Substitutions in a helical minibinder against the flagellar secretion chaperone FliS

Target, bacterial FliS: MSQYNPYQTYTQVQVETSDQKKLILMVYDAAARFCREARSAMDRGDVNGKGYAIQRAYDAIAELRKSLNMEAGGEVASSLNKLYAFLGHQLTLANLNNDREVLDSVLTVLTDLRGTWAQAFEKEEAILR

Starting binder, 77 residues: NISEEIKKVKEEFGKLINEFVEKLGESDSEKQKKILSLLAKAIKALIMLIAQGDSEEALKKGKKELEEIKKEYKEEQ

The site on FliS was largely helical, with hydrophobic residues such as Val76, Leu83, Phe86 and Trp117 lying among charged ones such as Glu75, Lys82 and Glu101. The binder met it with its first two helices. All structures and binding effects here were computed, and only experiments could confirm them. Each round altered the best design so far, called the reference, and was compared with it.

Round 1. Lys33 to Glu, in the binder's second helix, was predicted to leave binding about the same. The lysine had formed a salt bridge with the target's Glu101, whereas the glutamate made no steady contact. The bridge apparently contributed little, as is common for exposed charge pairs. The starting design remained the reference.

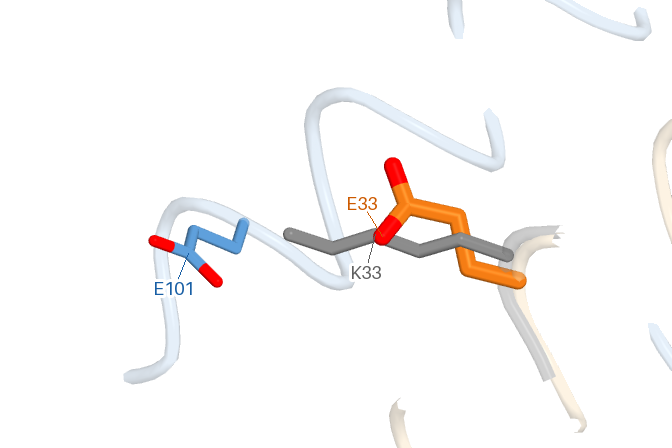
Lys33 to Glu beside the target's Glu101, with the old side chain in gray, the new one in orange and target residues in blue. Only one of the repeated predictions is pictured each time, with dashes for its possible hydrogen bonds; only those that persist from model to model count as bonds in the text.

Round 2. Leu24 to Gln, Leu36 to Arg and Lys44 to Met were together predicted to weaken binding greatly, and were discarded. Both leucines had packed on the target's Phe86, with Leu36 also reaching Val109, while Lys44 had rested on Thr116. The variant could not be placed reliably on FliS. Polar groups may have suited the aromatic patch poorly, but no single substitution could be blamed.

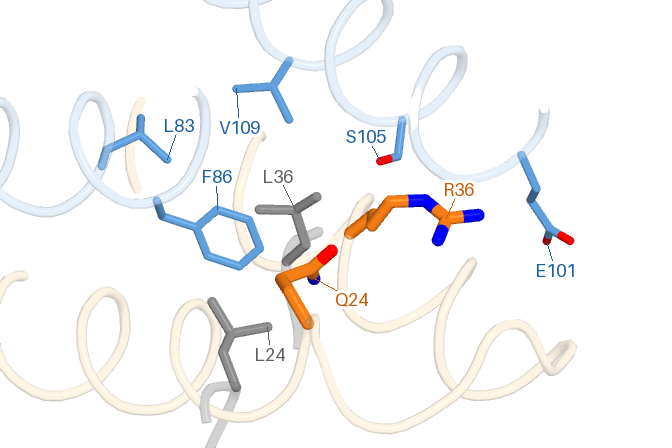
Leu36 to Arg and Leu24 to Gln, with the target's Leu83, Phe86 and Val109.

Round 3. Combining Lys33 to Glu, Leu36 to Met and Ile47 to Phe sharply diminished predicted binding and left no dependable model of the complex. Since Glu33 alone had been tolerated, suspicion fell on the other substitutions. Ile47 had fitted against the target's Val76, Thr116 and Trp117, where a ring may have been too bulky, and methionine may have replaced Leu36 poorly on Phe86. None was kept.

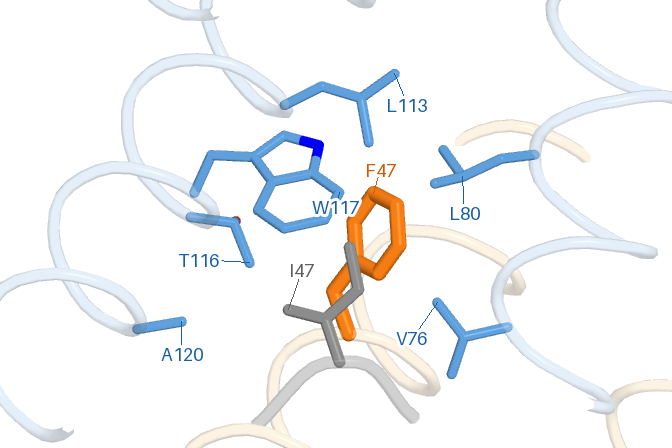
Ile47 to Phe among the target's Val76, Thr116 and Trp117.

Round 4. Leu39 to Lys, in the second helix, was predicted to weaken binding severely and was dropped. The leucine had touched the target's Leu83, and with lysine the binder found no convincing position. That contact had also vanished in round 1 without harm, so the likelier cost was placing a charge in hydrophobic surroundings.

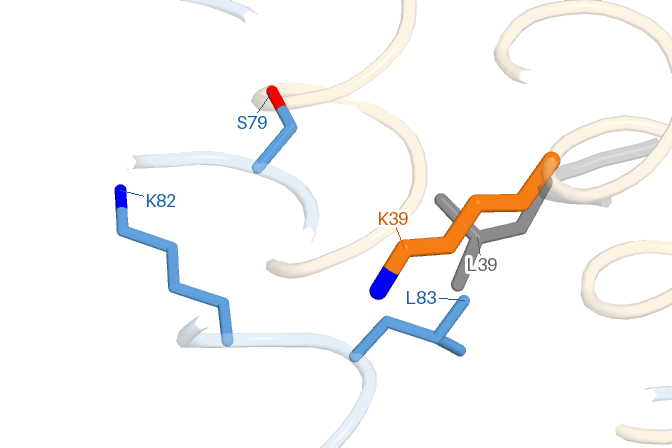
Leu39 to Lys near the target's Ser79, Lys82 and Leu83.

Round 5. Ala40 to Leu, also in the second helix, was predicted to boost binding greatly. Alanine had made no steady contact, but leucine reached the target's Val109, Asp112 and Leu113, probably filling vacant space over a largely hydrophobic surface. The binder's Lys44 also gained a salt bridge with Asp112, although its Leu39 lost touch with Leu83. This design became the reference.

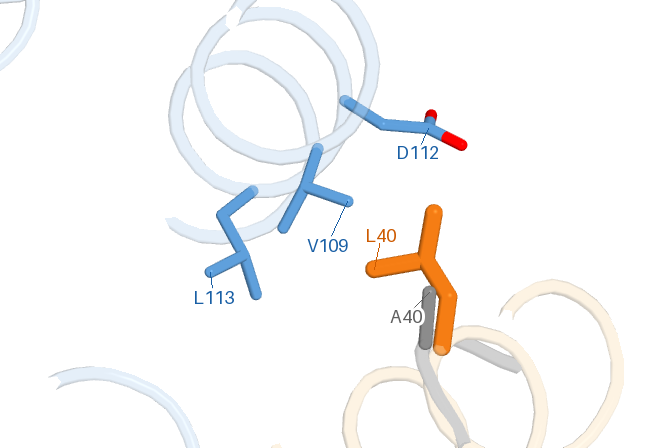
Ala40 to Leu facing the target's Val109, Asp112 and Leu113.

Round 6. With Ala51 to Val, predicted binding fell steeply. Both side chains packed on the target's Pro6 and Ala120, so the larger one gained no new partner, and the binder's Met48 lost its contact with Thr116. The branched valine may have crowded a close approach between helices, and it also favors helical structure less than alanine does. Ala51 stayed.

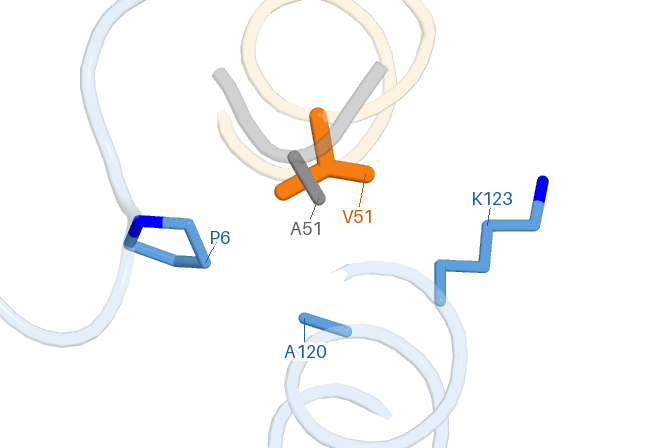
Ala51 to Val beside the target's Pro6, Ala120 and Lys123.

Round 7. Ile17 to Asn, Leu36 to Ala and Ile47 to Asn were jointly predicted to diminish binding greatly, and the reference stood. Ile17, in the first helix, had packed on the target's Ser79, Leu36 on Phe86 and Val109, and Ile47 on Thr116 and Trp117. No trustworthy arrangement emerged for the variant. Removing so much hydrophobic surface was a plausible cause, though the separate effects were unknown.

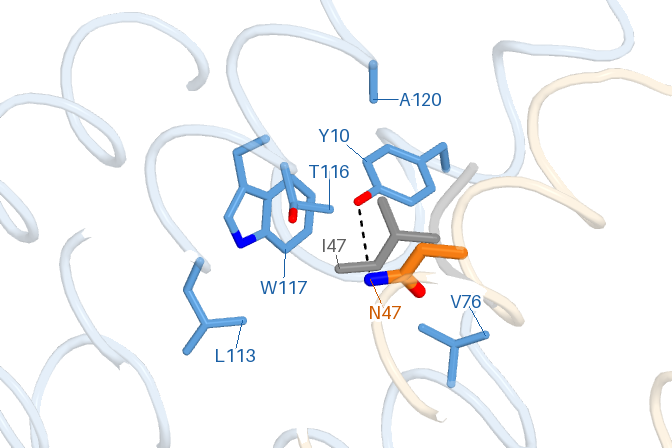
Ile47 to Asn near the target's Val76, Thr116 and Trp117.

Round 8. Ile50 to Tyr, late in the second helix, was predicted to strengthen binding. Isoleucine had packed on the target's Pro6 and Val76. Tyrosine kept Val76, packed on Glu75 and formed a hydrogen bond to the Glu75 backbone. A ring bearing a hydroxyl seemed to suit this partly polar edge of the site, and the variant became the reference.

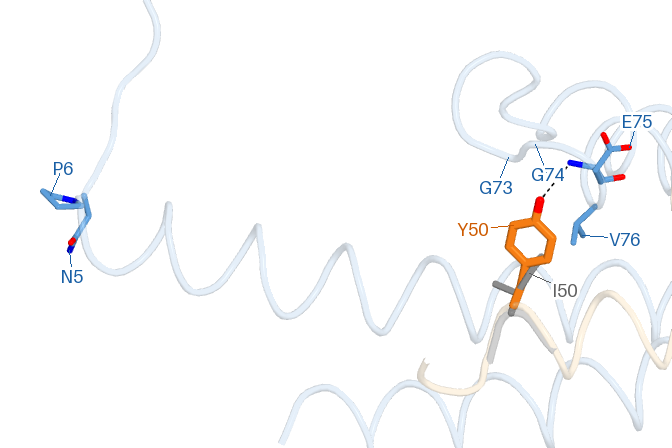
Ile50 to Tyr with the target's Pro6, Glu75 and Val76.

Round 9. Pairing Glu11 to Asp with Met48 to Val was predicted to weaken binding. Glu11 had only grazed the target's Glu75, whereas aspartate put a negative charge close to it. Met48 had stretched across the target's Thr116, Gln119, Ala120 and Lys123, but the shorter valine scarcely reached Thr116. Repulsion, lost packing or both could have been responsible, and neither substitution was retained.

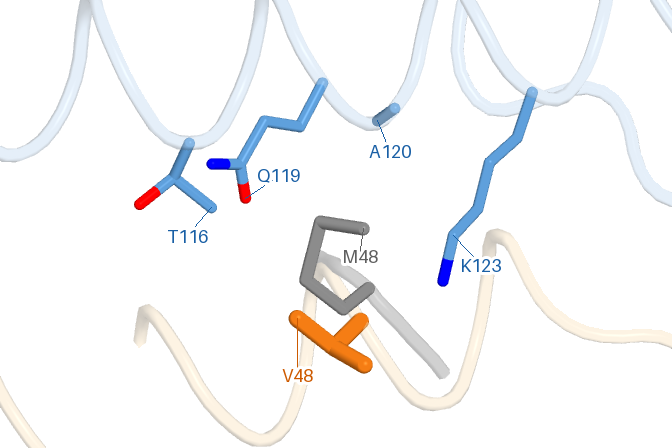
Met48 to Val opposite the target's Thr116, Gln119, Ala120 and Lys123.

Round 10. Asn18 to Ile together with Tyr50 to Val brought a large drop in predicted binding. Asn18, in the first helix, had formed a hydrogen bond with the target's Lys82, which isoleucine could not replace. Val50 gave up the tyrosine's contacts with the target's Glu75 and only brushed Val76. The two losses could not be separated here, and the reference was unchanged.

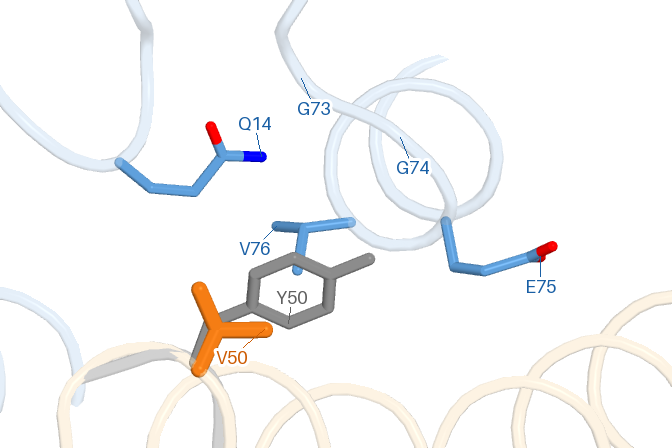
Tyr50 to Val near the target's Glu75 and Val76.

Round 11. Ser55 to Lys, in a binder loop, had no appreciable effect on predicted binding and was not adopted. Neither residue made steady contact with FliS, so the added charge presumably faced solvent. The binder's Tyr50 stopped packing on the target's Glu75, at no evident cost.

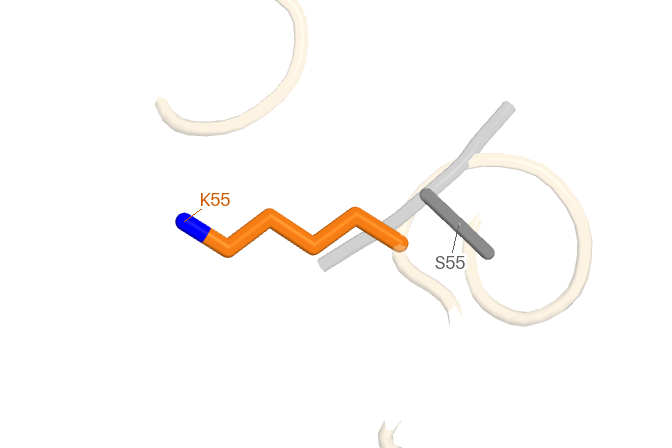
Ser55 to Lys, with no target residue close enough to be drawn.

Round 12. Leu36 to Phe was predicted to diminish binding greatly. The ring kept the leucine's contacts with the target's Phe86 and Val109 and added Leu83, while the binder's Lys33 stopped packing on Glu101. These contacts did not readily explain so large a loss. The rigid ring may have strained a space better matched to leucine, which was retained.

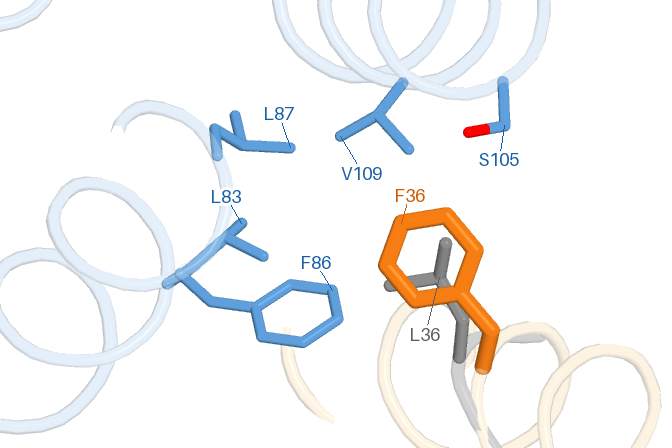
Leu36 to Phe among the target's Leu83, Phe86 and Val109.

Round 13. After Lys33 to Gln, predicted binding was essentially unchanged, and the reference stayed. Glutamine gave up the packing and salt bridge with the target's Glu101 and made only glancing contact with Ser105. As in round 1, the positive charge at this position appeared dispensable.

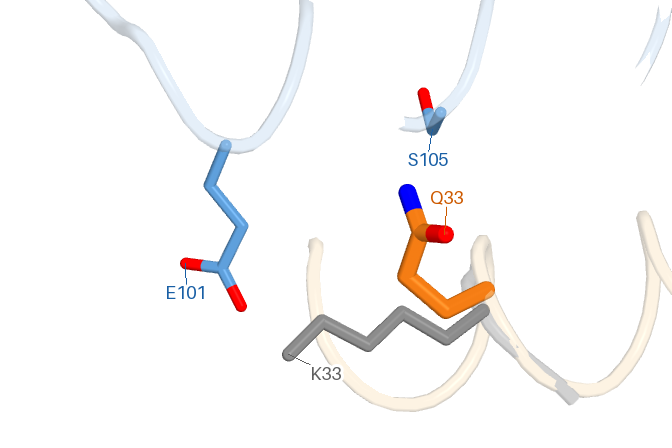
Lys33 to Gln near the target's Glu101 and Ser105.

Round 14. Leu40 to Lys was predicted to weaken binding markedly. Lysine still packed on the target's Val109 and Asp112 and formed a salt bridge with the latter, but it no longer reached Leu113, and the binder's Lys44 lost its own bridge to Asp112. One charge pair had thus replaced another, apparently at the expense of hydrophobic filling. Leu40 was kept.

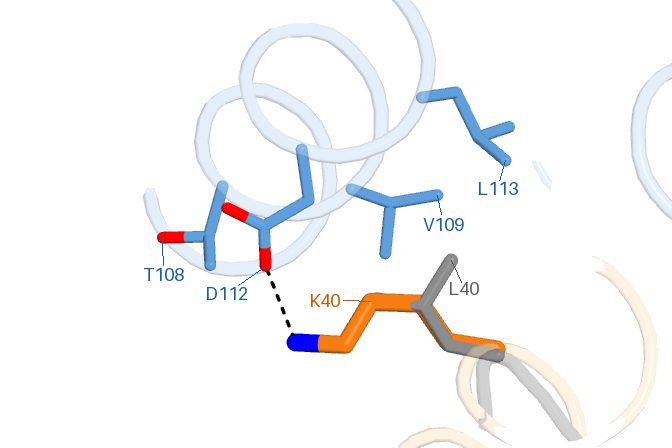
Leu40 to Lys facing the target's Val109, Asp112 and Leu113.

Round 15. Ser29 to Lys and Tyr50 to Val were together predicted to boost binding, and both entered the reference. Ser29, early in the second helix, had made no steady contact, whereas lysine formed a salt bridge with Asp99 in a target loop. Val50 packed on the target's Val76 but lacked the tyrosine's hydrogen bond. Since Val50 also appeared in round 10, the contrast suggested that Lys29 helped, that Ile18 had been costly, or both. Valine was never tested alone.

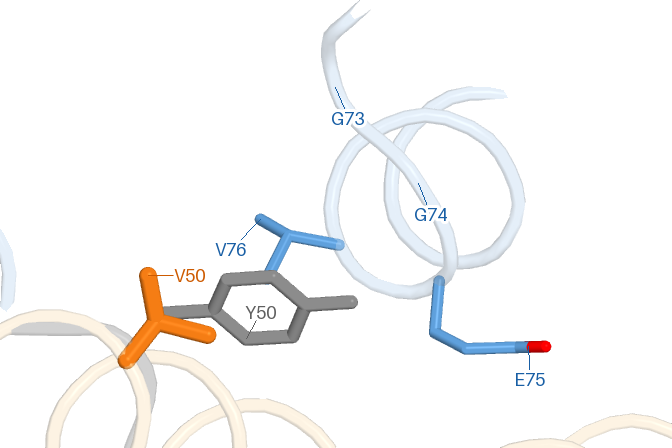
Tyr50 to Val beside the target's Glu75 and Val76.

Round 16. Three first-helix substitutions, Lys10 to Glu, Leu24 to Ala and Gly25 to Ala, were predicted to strengthen binding and were carried forward. Position 10 only skimmed the target's Glu75 before and after. Both alanines packed on the target's Phe86, as did the binder's Val21, and its Gln32 gained a hydrogen bond to Gln90. Meanwhile, contacts with the target's Ser79, Val109 and Leu113 were lost by Ile43, Leu36 and Leu40 respectively. Replacing glycine may have steadied the helix, but no substitution could yet be credited.

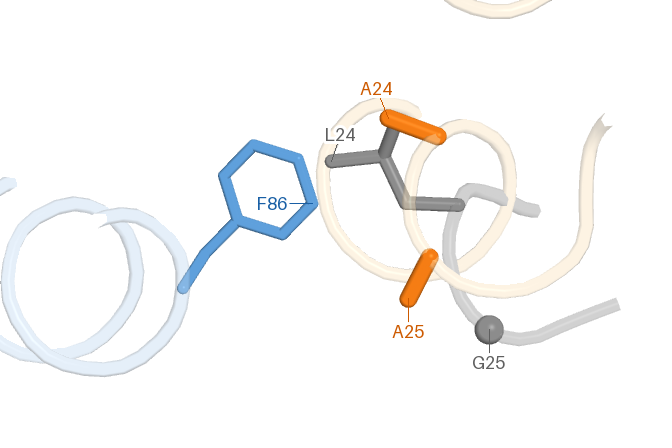
Leu24 to Ala and Gly25 to Ala next to the target's Phe86.

Round 17. Ala24 to Leu was predicted to make little difference to binding, so alanine remained. Leucine also packed on the target's Phe86 and restored the contacts lost in round 16, but it cost the packing of Val21 and Ala25 on Phe86 and of Asn18 on Lys82. The two arrangements seemed equivalent, which suggested that the preceding gain came from Ala25, Glu10 or both.

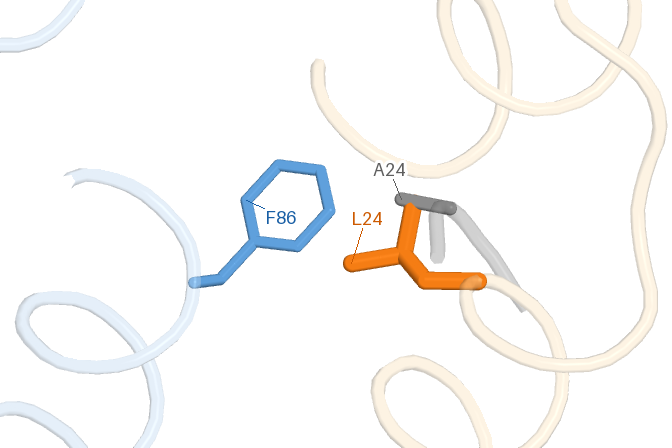
Ala24 to Leu against the target's Phe86.

The best design overall was that of round 16, with a confidently modelled interface and far stronger predicted binding than the start. It differed from the starting binder by Glu10, Ala24, Ala25, Lys29, Leu40 and Val50.

Final binder: NISEEIKKVEEEFGKLINEFVEKAAESDKEKQKKILSLLLKAIKALIMLVAQGDSEEALKKGKKELEEIKKEYKEEQ

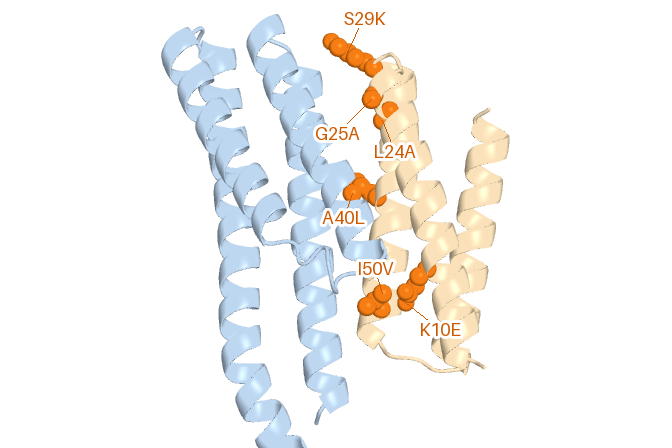
The whole final complex, with the target in pale blue, the binder in pale orange and the side chains that differ from the start as orange spheres.

Against FliS, the predictions favored a closely fitted hydrophobic face on the binder's second helix. The clearest preferences were leucine at 40 over the target's Val109 and Asp112, leucine at 36 against Phe86, leucine at 39 beside Leu83, and a small alanine at 51 against Ala120. Ile47 on the target's Trp117 and the long Met48 along Gln119 to Lys123 also appeared worth keeping, although they were changed only in combinations. Position 50 accommodated tyrosine or, alongside Lys29, valine on the target's Val76, and position 24 accepted alanine or leucine on Phe86.

Around this face, the favored designs placed Lys29 near the target's Asp99, Lys44 near Asp112 and Asn18 near Lys82, with alanine at 25, though none of these was tested in isolation. Binder positions 33 and 55 tolerated the changes tried. The predictions argued against lysine at 39 or 40, even where it offered a salt bridge, and against extra bulk at 36 or 51, even where it preserved or added contacts.